Researcher: The target is the bacterial flagellar secretion chaperone FliS: MFEPQEGYDAYQFAATQAKAASADPHQLVLMLMDGLLDEIARAEGHILARQYERKGQSINKCLQILGGLDSALDMDKGGELASNLHRLYDYCGQRLFEISVANDVAGFAEVRRILLELKEGWEAMARHPR

The starting design is a 93-residue minibinder: SIDEIIEELKDALKEVEEEIKKLEKELEESGDDDEDIEFIILILEKLRITIRIAILIYQELKENGTVPEYLILLYEFFSQLVAELYQEYAASQ

In silico complex, binder last:
């Protein structure tokens, strides 16, 4: 019995469904931002519960989501906007790393603020996908 | 003064919010079928965010003498977004 082929097929199906759901790419960005906010909340809870290995896992997932958001930027066509957004994602990643090293729960508020502002700005564009 | 700048920005924010409400009513009266009004509302919504961030920047400057870097980055992103949306609108006229 060959399990890797079945896992690969399930992964490809999920990726295809995500691509179909992202016929509006603004919605994909919003879904990733929501996932990032959820993982930040998990990391905060893990620090407060002194579960530092689990906090590290949540922070790593945050950084993976940020990497995905950053890799989706069209630097060739996006110009200065894509550059500005890249700097914001990079700032968030650096701050999350510093927060994790110091277990600085208060620091999450800054990152959360950035993501919420970006999400608000993105929501109107998702409803008007020109 | 910083206080005067903050009050001017708050007045501008109120004007933008009132214009959004006015245009939303005009859009409803047109049967939600005016792409120019929809695009102007989009621009004004991003301007509202930009002004709100500017107010936060000046409040931080007044209270702490410095401005957190993330507010500057947010302001740069949204102010550029407004500028590019307006250029697109003007080019379509």

Where do they meet?

Modeller: The binder's second and third helices lie against a mostly helical face of FliS. There, target Leu81, Leu85, Leu88, Tyr91, Ile114, Leu118 and Met125 offer hydrophobic surface, bordered by charged residues such as Arg87, Glu117, Glu120 and Arg130. All structures and binding effects here are computed predictions, not measurements.

Researcher: The first trial is L56A. Binder Leu56 only grazes target Arg113. What happens?

Modeller: Predicted binding is stronger, so the swap is kept. Ala56 grazes the same arginine, and the contacts don't explain the gain.

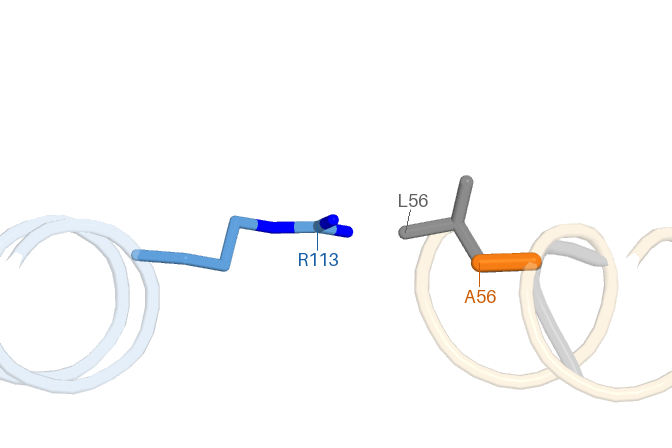
L56A beside target Arg113, with the old side chain gray, the new one orange and target residues blue. Dashes in these pictures mark polar contacts in a single prediction; some don't hold up in repeat predictions, and the text doesn't count them.

Researcher: What about E69M, where the binder's glutamate rests against target Tyr91?

Modeller: It is inferior by the score, and Glu69 stays. Methionine touches the same ring, so the extra hydrophobicity apparently buys nothing here.

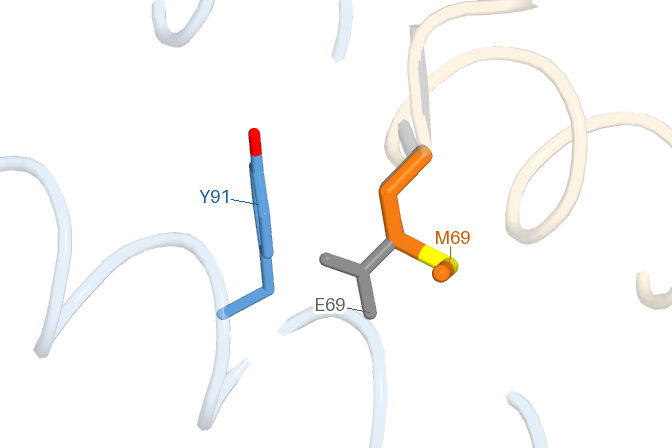
E69M beside target Tyr91.

Researcher: Next is R52E/E76I. Binder Arg52 forms salt bridges with target Glu117 and Glu120. Binder Glu76 bridges to target Arg87 and has a backbone hydrogen bond to Asn84.

Modeller: Predicted affinity is far lower, and the pair is dropped. The variant cannot be placed reliably on FliS. Putting an acid opposite two acids and removing Arg87's partner could both hurt, but their effects can't be separated.

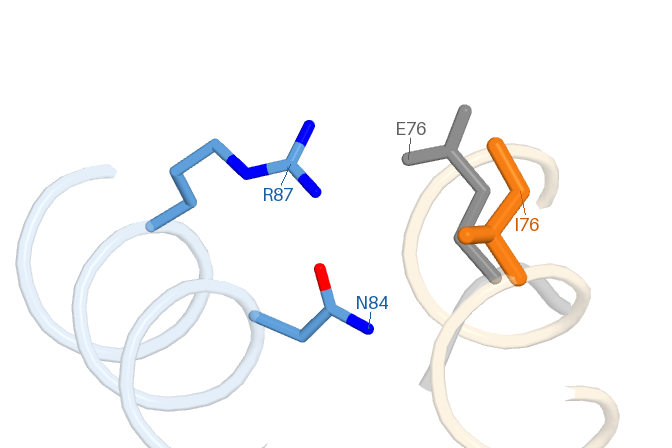
E76I, laid onto the earlier design's pose, with target Asn84 and Arg87.

Researcher: And F39M/F77Q? Binder Phe39 lies against target Arg130, while Phe77 sits among target Leu81, Asn84, Leu85, Leu88 and Leu118.

Modeller: Predicted binding is much weaker, so both phenylalanines remain. The pose becomes uncertain. A polar amide among leucines is a plausible cause, though losing the ring at 39 may contribute.

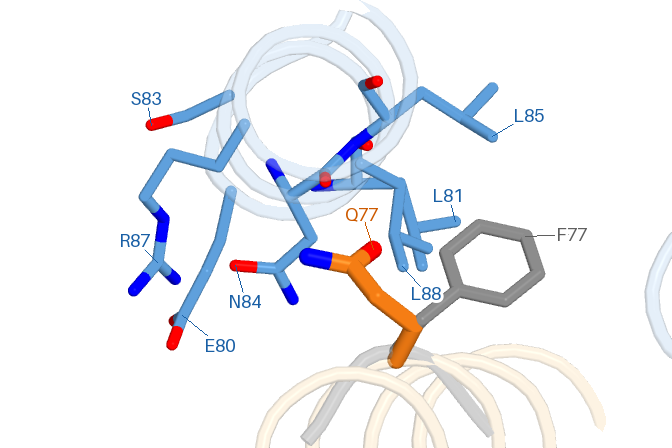
F77Q, laid onto the earlier design's pose, with target residues including Leu81, Asn84, Leu85 and Leu88.

Researcher: E84D shortens a binder glutamate that leans on target Leu81. How does it fare?

Modeller: Predicted affinity is essentially unchanged, and Glu84 is retained. Aspartate hardly reaches the leucine, suggesting that this contact matters little.

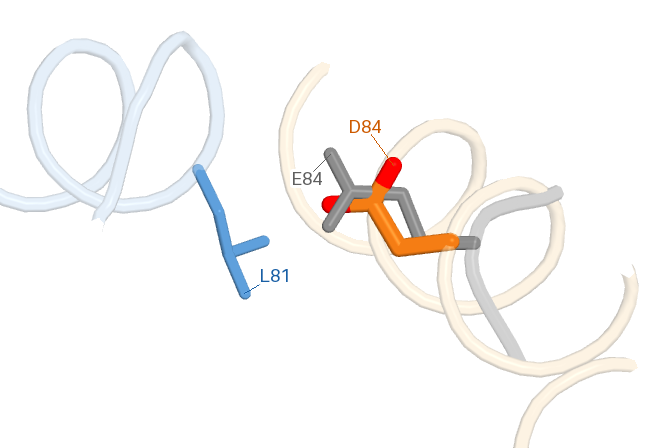
E84D beside target Leu81.

Researcher: Now L42R/K46A/F77L. Binder Leu42 touches target Ala124 and Met125. Lys46 touches target Gly121 and Met125, hydrogen-bonding to the glycine's backbone. Phe77 occupies the leucine patch.

Modeller: This is superior by the score and becomes the best design so far. Binder Arg42 touches target Met125 and hydrogen-bonds to the His128 backbone. Ala46 makes no lasting contact, and Leu77 keeps only target Asn84, Leu85 and Leu88. Binder Glu45 now meets target Ala124, and binder Leu81 and Leu85 reach Met125. That repacking may offset the losses, but no single swap can be credited.

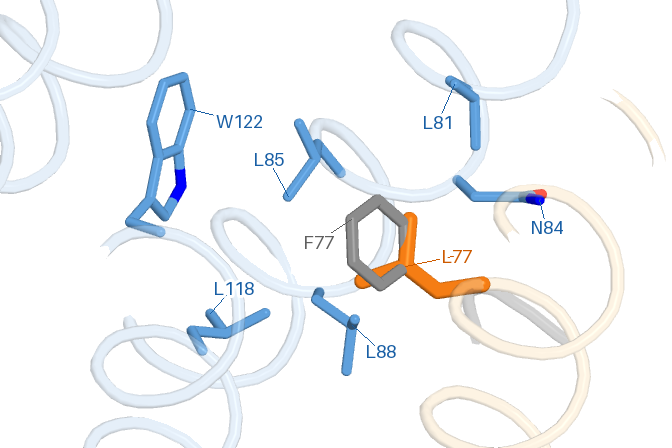
F77L with target Leu81, Asn84, Leu85, Leu88, Leu118 and Trp122.

Researcher: What does I41K/L81E do? Binder Ile41 brushes target Arg127, and binder Leu81 contacts target Leu81 and Met125.

Modeller: It lowers predicted affinity sharply and is discarded. Lys41 has no stable partner. Binder Glu81 keeps the leucine's neighbours, probably placing a charge in greasy surroundings, and binder Arg42 and Leu85 lose target Met125. Either swap could be responsible.

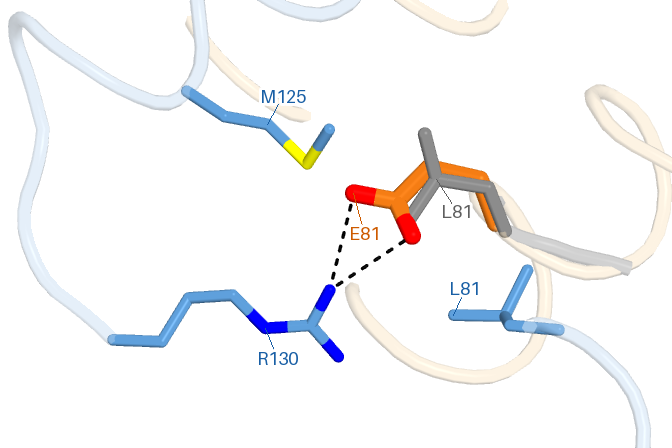
L81E with target Leu81, Met125 and Arg130.

Researcher: Then comes E38K/E84K/L85F. These binder residues touch target His128, Leu81 and Met125, respectively.

Modeller: The set is far inferior by the score and is rejected. Lys38 leaves target His128, Lys84 only skims target Leu81, and Phe85 still meets Met125. Binder Leu77 gains target Leu81 and Gln80 hydrogen-bonds to target Glu80, but binder Arg42 loses Met125, while Glu69 and Leu73 lose Tyr91. Changes this widespread suggest a shifted fit, with no clear culprit.

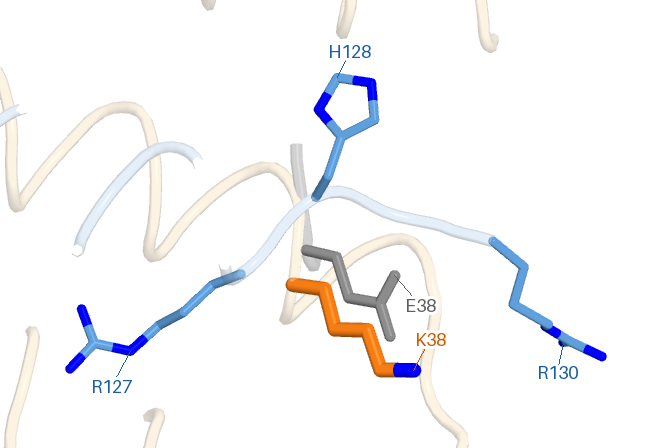
E38K with target Arg127, His128 and Arg130.

Researcher: How about E38Q/L73R? Binder Glu38 rests on target His128, and Leu73 against target Leu88 and Tyr91.

Modeller: Predicted binding is far weaker, so neither is kept. Gln38 preserves its contact. Arg73 holds target Leu88 but loses Tyr91, as does binder Glu69. A charge on that hydrophobic surface is the likelier problem, although it isn't tested alone.

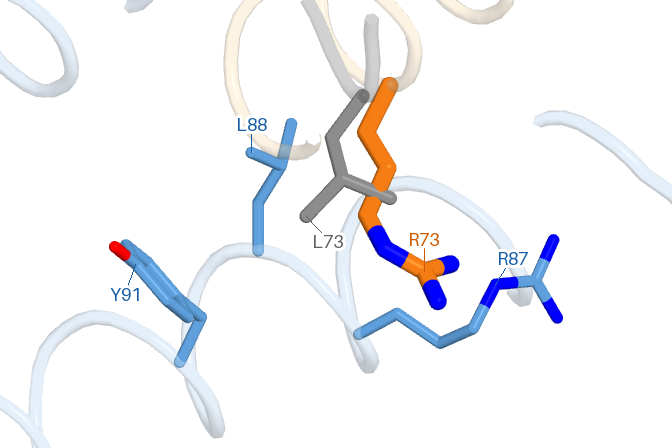
L73R with target Arg87, Leu88 and Tyr91.

Researcher: In L27K/E84S, binder Leu27, on the first helix, just reaches target His128, and Glu84 leans on target Leu81. What is the result?

Modeller: Lower predicted affinity, and the pair is set aside. Lys27 and Ser84 make only glancing contact with those partners. Binder Arg42 settles against target His128, while Phe78 loses target Leu118. Since aspartate also loosens the contact at 84 without cost, that loosening alone seems an unlikely cause.

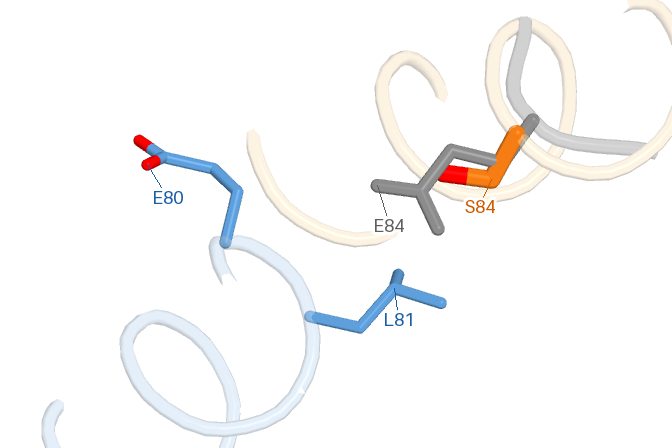
E84S with target Glu80 and Leu81.

Researcher: L77Q comes by itself. Binder Leu77 currently touches target Asn84, Leu85 and Leu88.

Modeller: Predicted binding is weaker, and leucine stays. Glutamine touches the same residues, which points to chemistry: burying an amide against leucines costs it hydrogen bonds with water.

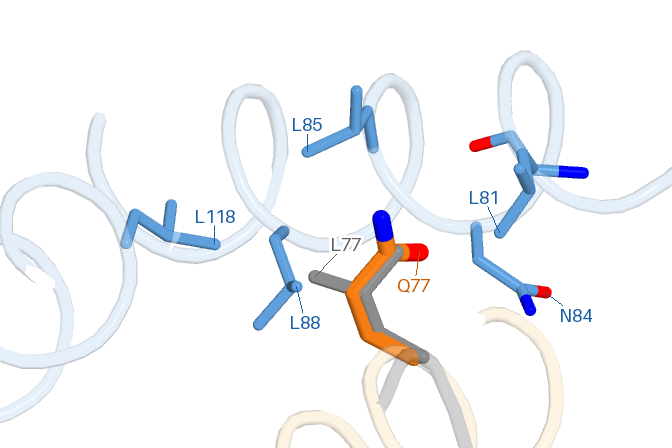
L77Q with target Leu81, Asn84, Leu85, Leu88 and Leu118.

Researcher: And L71I, at a binder leucine that skims target Arg113?

Modeller: It is inferior by the score and isn't adopted. Ile71 still skims the arginine. Binder Arg42 gains target His128, but Glu69 loses target Tyr91 and Phe78 loses Leu118. Isoleucine branches close to the backbone, which may disturb how the third helix sits.

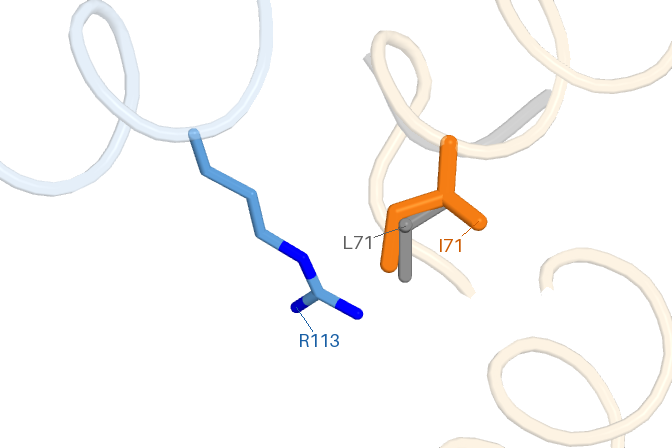
L71I beside target Arg113.

Researcher: Next, A46Q/L77F. Binder Ala46 has no lasting partner, and Leu77 touches target Asn84, Leu85 and Leu88.

Modeller: Predicted affinity is higher, making this the best design so far. Gln46 hydrogen-bonds to the backbone of target Gly121. The restored Phe77 adds target Leu81, Leu118 and Trp122 to leucine's contacts, though binder Leu81 loses Met125. The new bond and the fuller pocket may both help.

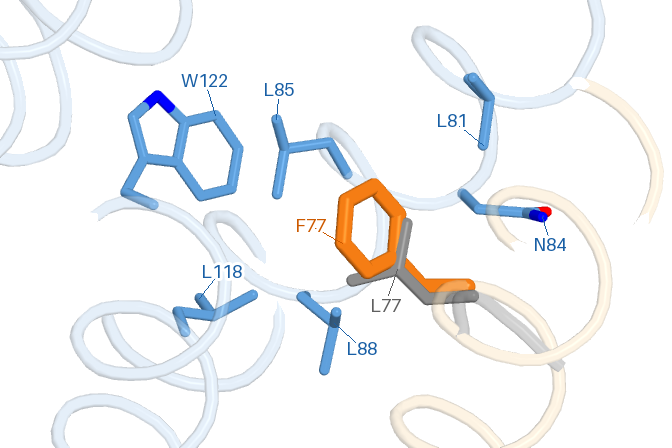
L77F with target Leu81, Asn84, Leu85, Leu88, Leu118 and Trp122.

Researcher: What about R48F/F78Y? Binder Arg48 forms a salt bridge with target Glu120, and Phe78 covers target Glu117, Leu118 and Gly121.

Modeller: Predicted binding is weaker, so both are dropped. Phe48 finds no stable contact. Tyr78 hydrogen-bonds to the backbones of target Glu117 and Gly121 but loses Leu118. Binder Gln46 gains target Met125 and Leu74 gains Leu118, while Phe77 loses Trp122. The new bonds apparently don't repay the lost salt bridge and altered packing.

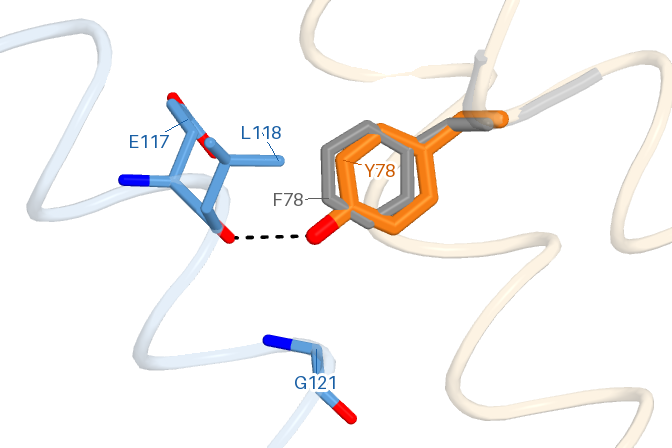
F78Y with target Glu117, Leu118 and Gly121.

Researcher: Now D32Q/R42L. Binder Asp32 lies in a loop with no steady hold on FliS, and Arg42 touches target Met125.

Modeller: The pair is superior by the score and is carried forward. Gln32 also stays clear, while the restored Leu42 contacts target Ala124, Met125, His128 and Arg130. Binder Glu38 and Glu45 hydrogen-bond to His128 and Ile41 rests against it, although binder Leu85 loses Met125. Closer packing around His128 is a plausible reason, but a contribution from Gln32 can't be excluded.

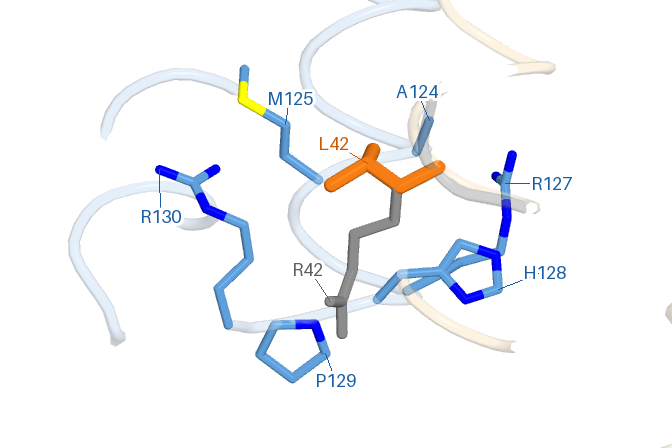
R42L with target Ala124, Met125, Arg127, His128, Pro129 and Arg130.

Researcher: And Q80S, where the binder's glutamine lies against target Glu80 and Leu81?

Modeller: Predicted affinity is about level, so Gln80 stays. Serine keeps target Glu80 and trades Leu81 for a hydrogen bond to Asn84, while binder Arg48 loses its bridge to target Glu120. These changes may roughly cancel.

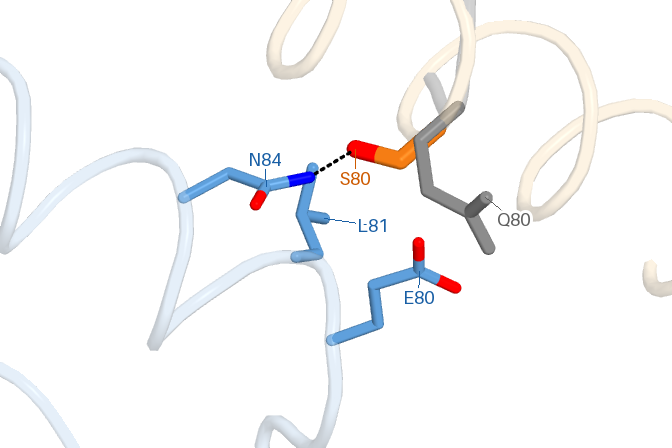
Q80S with target Glu80, Leu81 and Asn84.

Researcher: Which design is best overall?

Modeller: The one that emerges from D32Q/R42L: SIDEIIEELKDALKEVEEEIKKLEKELEESGQDDEDIEFIILILEQLRITIRIAIAIYQELKENGTVPEYLILLYEFFSQLVAELYQEYAASQ

With Leu42 and Phe77 restored, it differs from the start only by D32Q/K46Q/L56A. Its predicted binding is far stronger than the start's, and its interface is modelled with confidence.

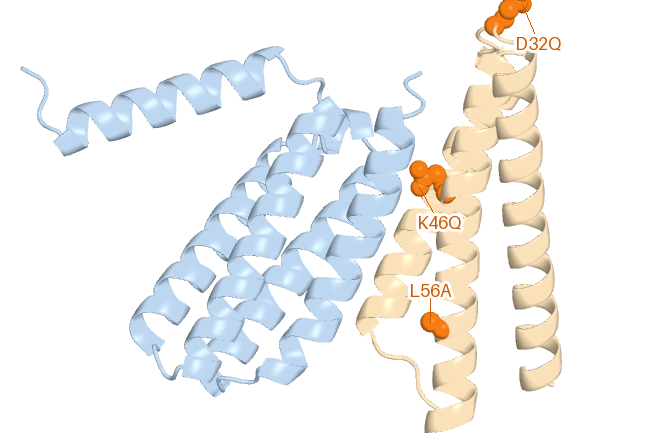
The final complex, with the target pale blue, the binder pale orange and side chains that differ from the start as orange spheres.

Researcher: So what does FliS want from a binder?

Modeller: The predictions favor a hydrophobic centre on the third helix. Binder Phe77 fills the target's leucine patch, flanked by Leu73, Leu74, Phe78 and Leu81, while Tyr70 covers target Tyr91 and Ile114. Leucine is workable at 77, but glutamine is disfavored. On the second helix, they favor Leu42 near target Met125 and His128, and Gln46 bonding to the Gly121 backbone. Alanine is preferred over leucine at 56.

Around the rim, the favored design matches charges: binder Arg48 and Arg52 face the target's Glu120 and Glu117 region, while binder Glu45, Glu76 and Glu88 pair with target Arg127, Arg87 and Arg130. Binder positions 80 and 84 tolerate serine and aspartate, respectively.

The predictions argue against methionine at 69 and isoleucine at 71. They also discourage charges at 73 or 81, lysine at 38, and removing the salt bridges at 48, 52 and 76, though that evidence comes from combined swaps.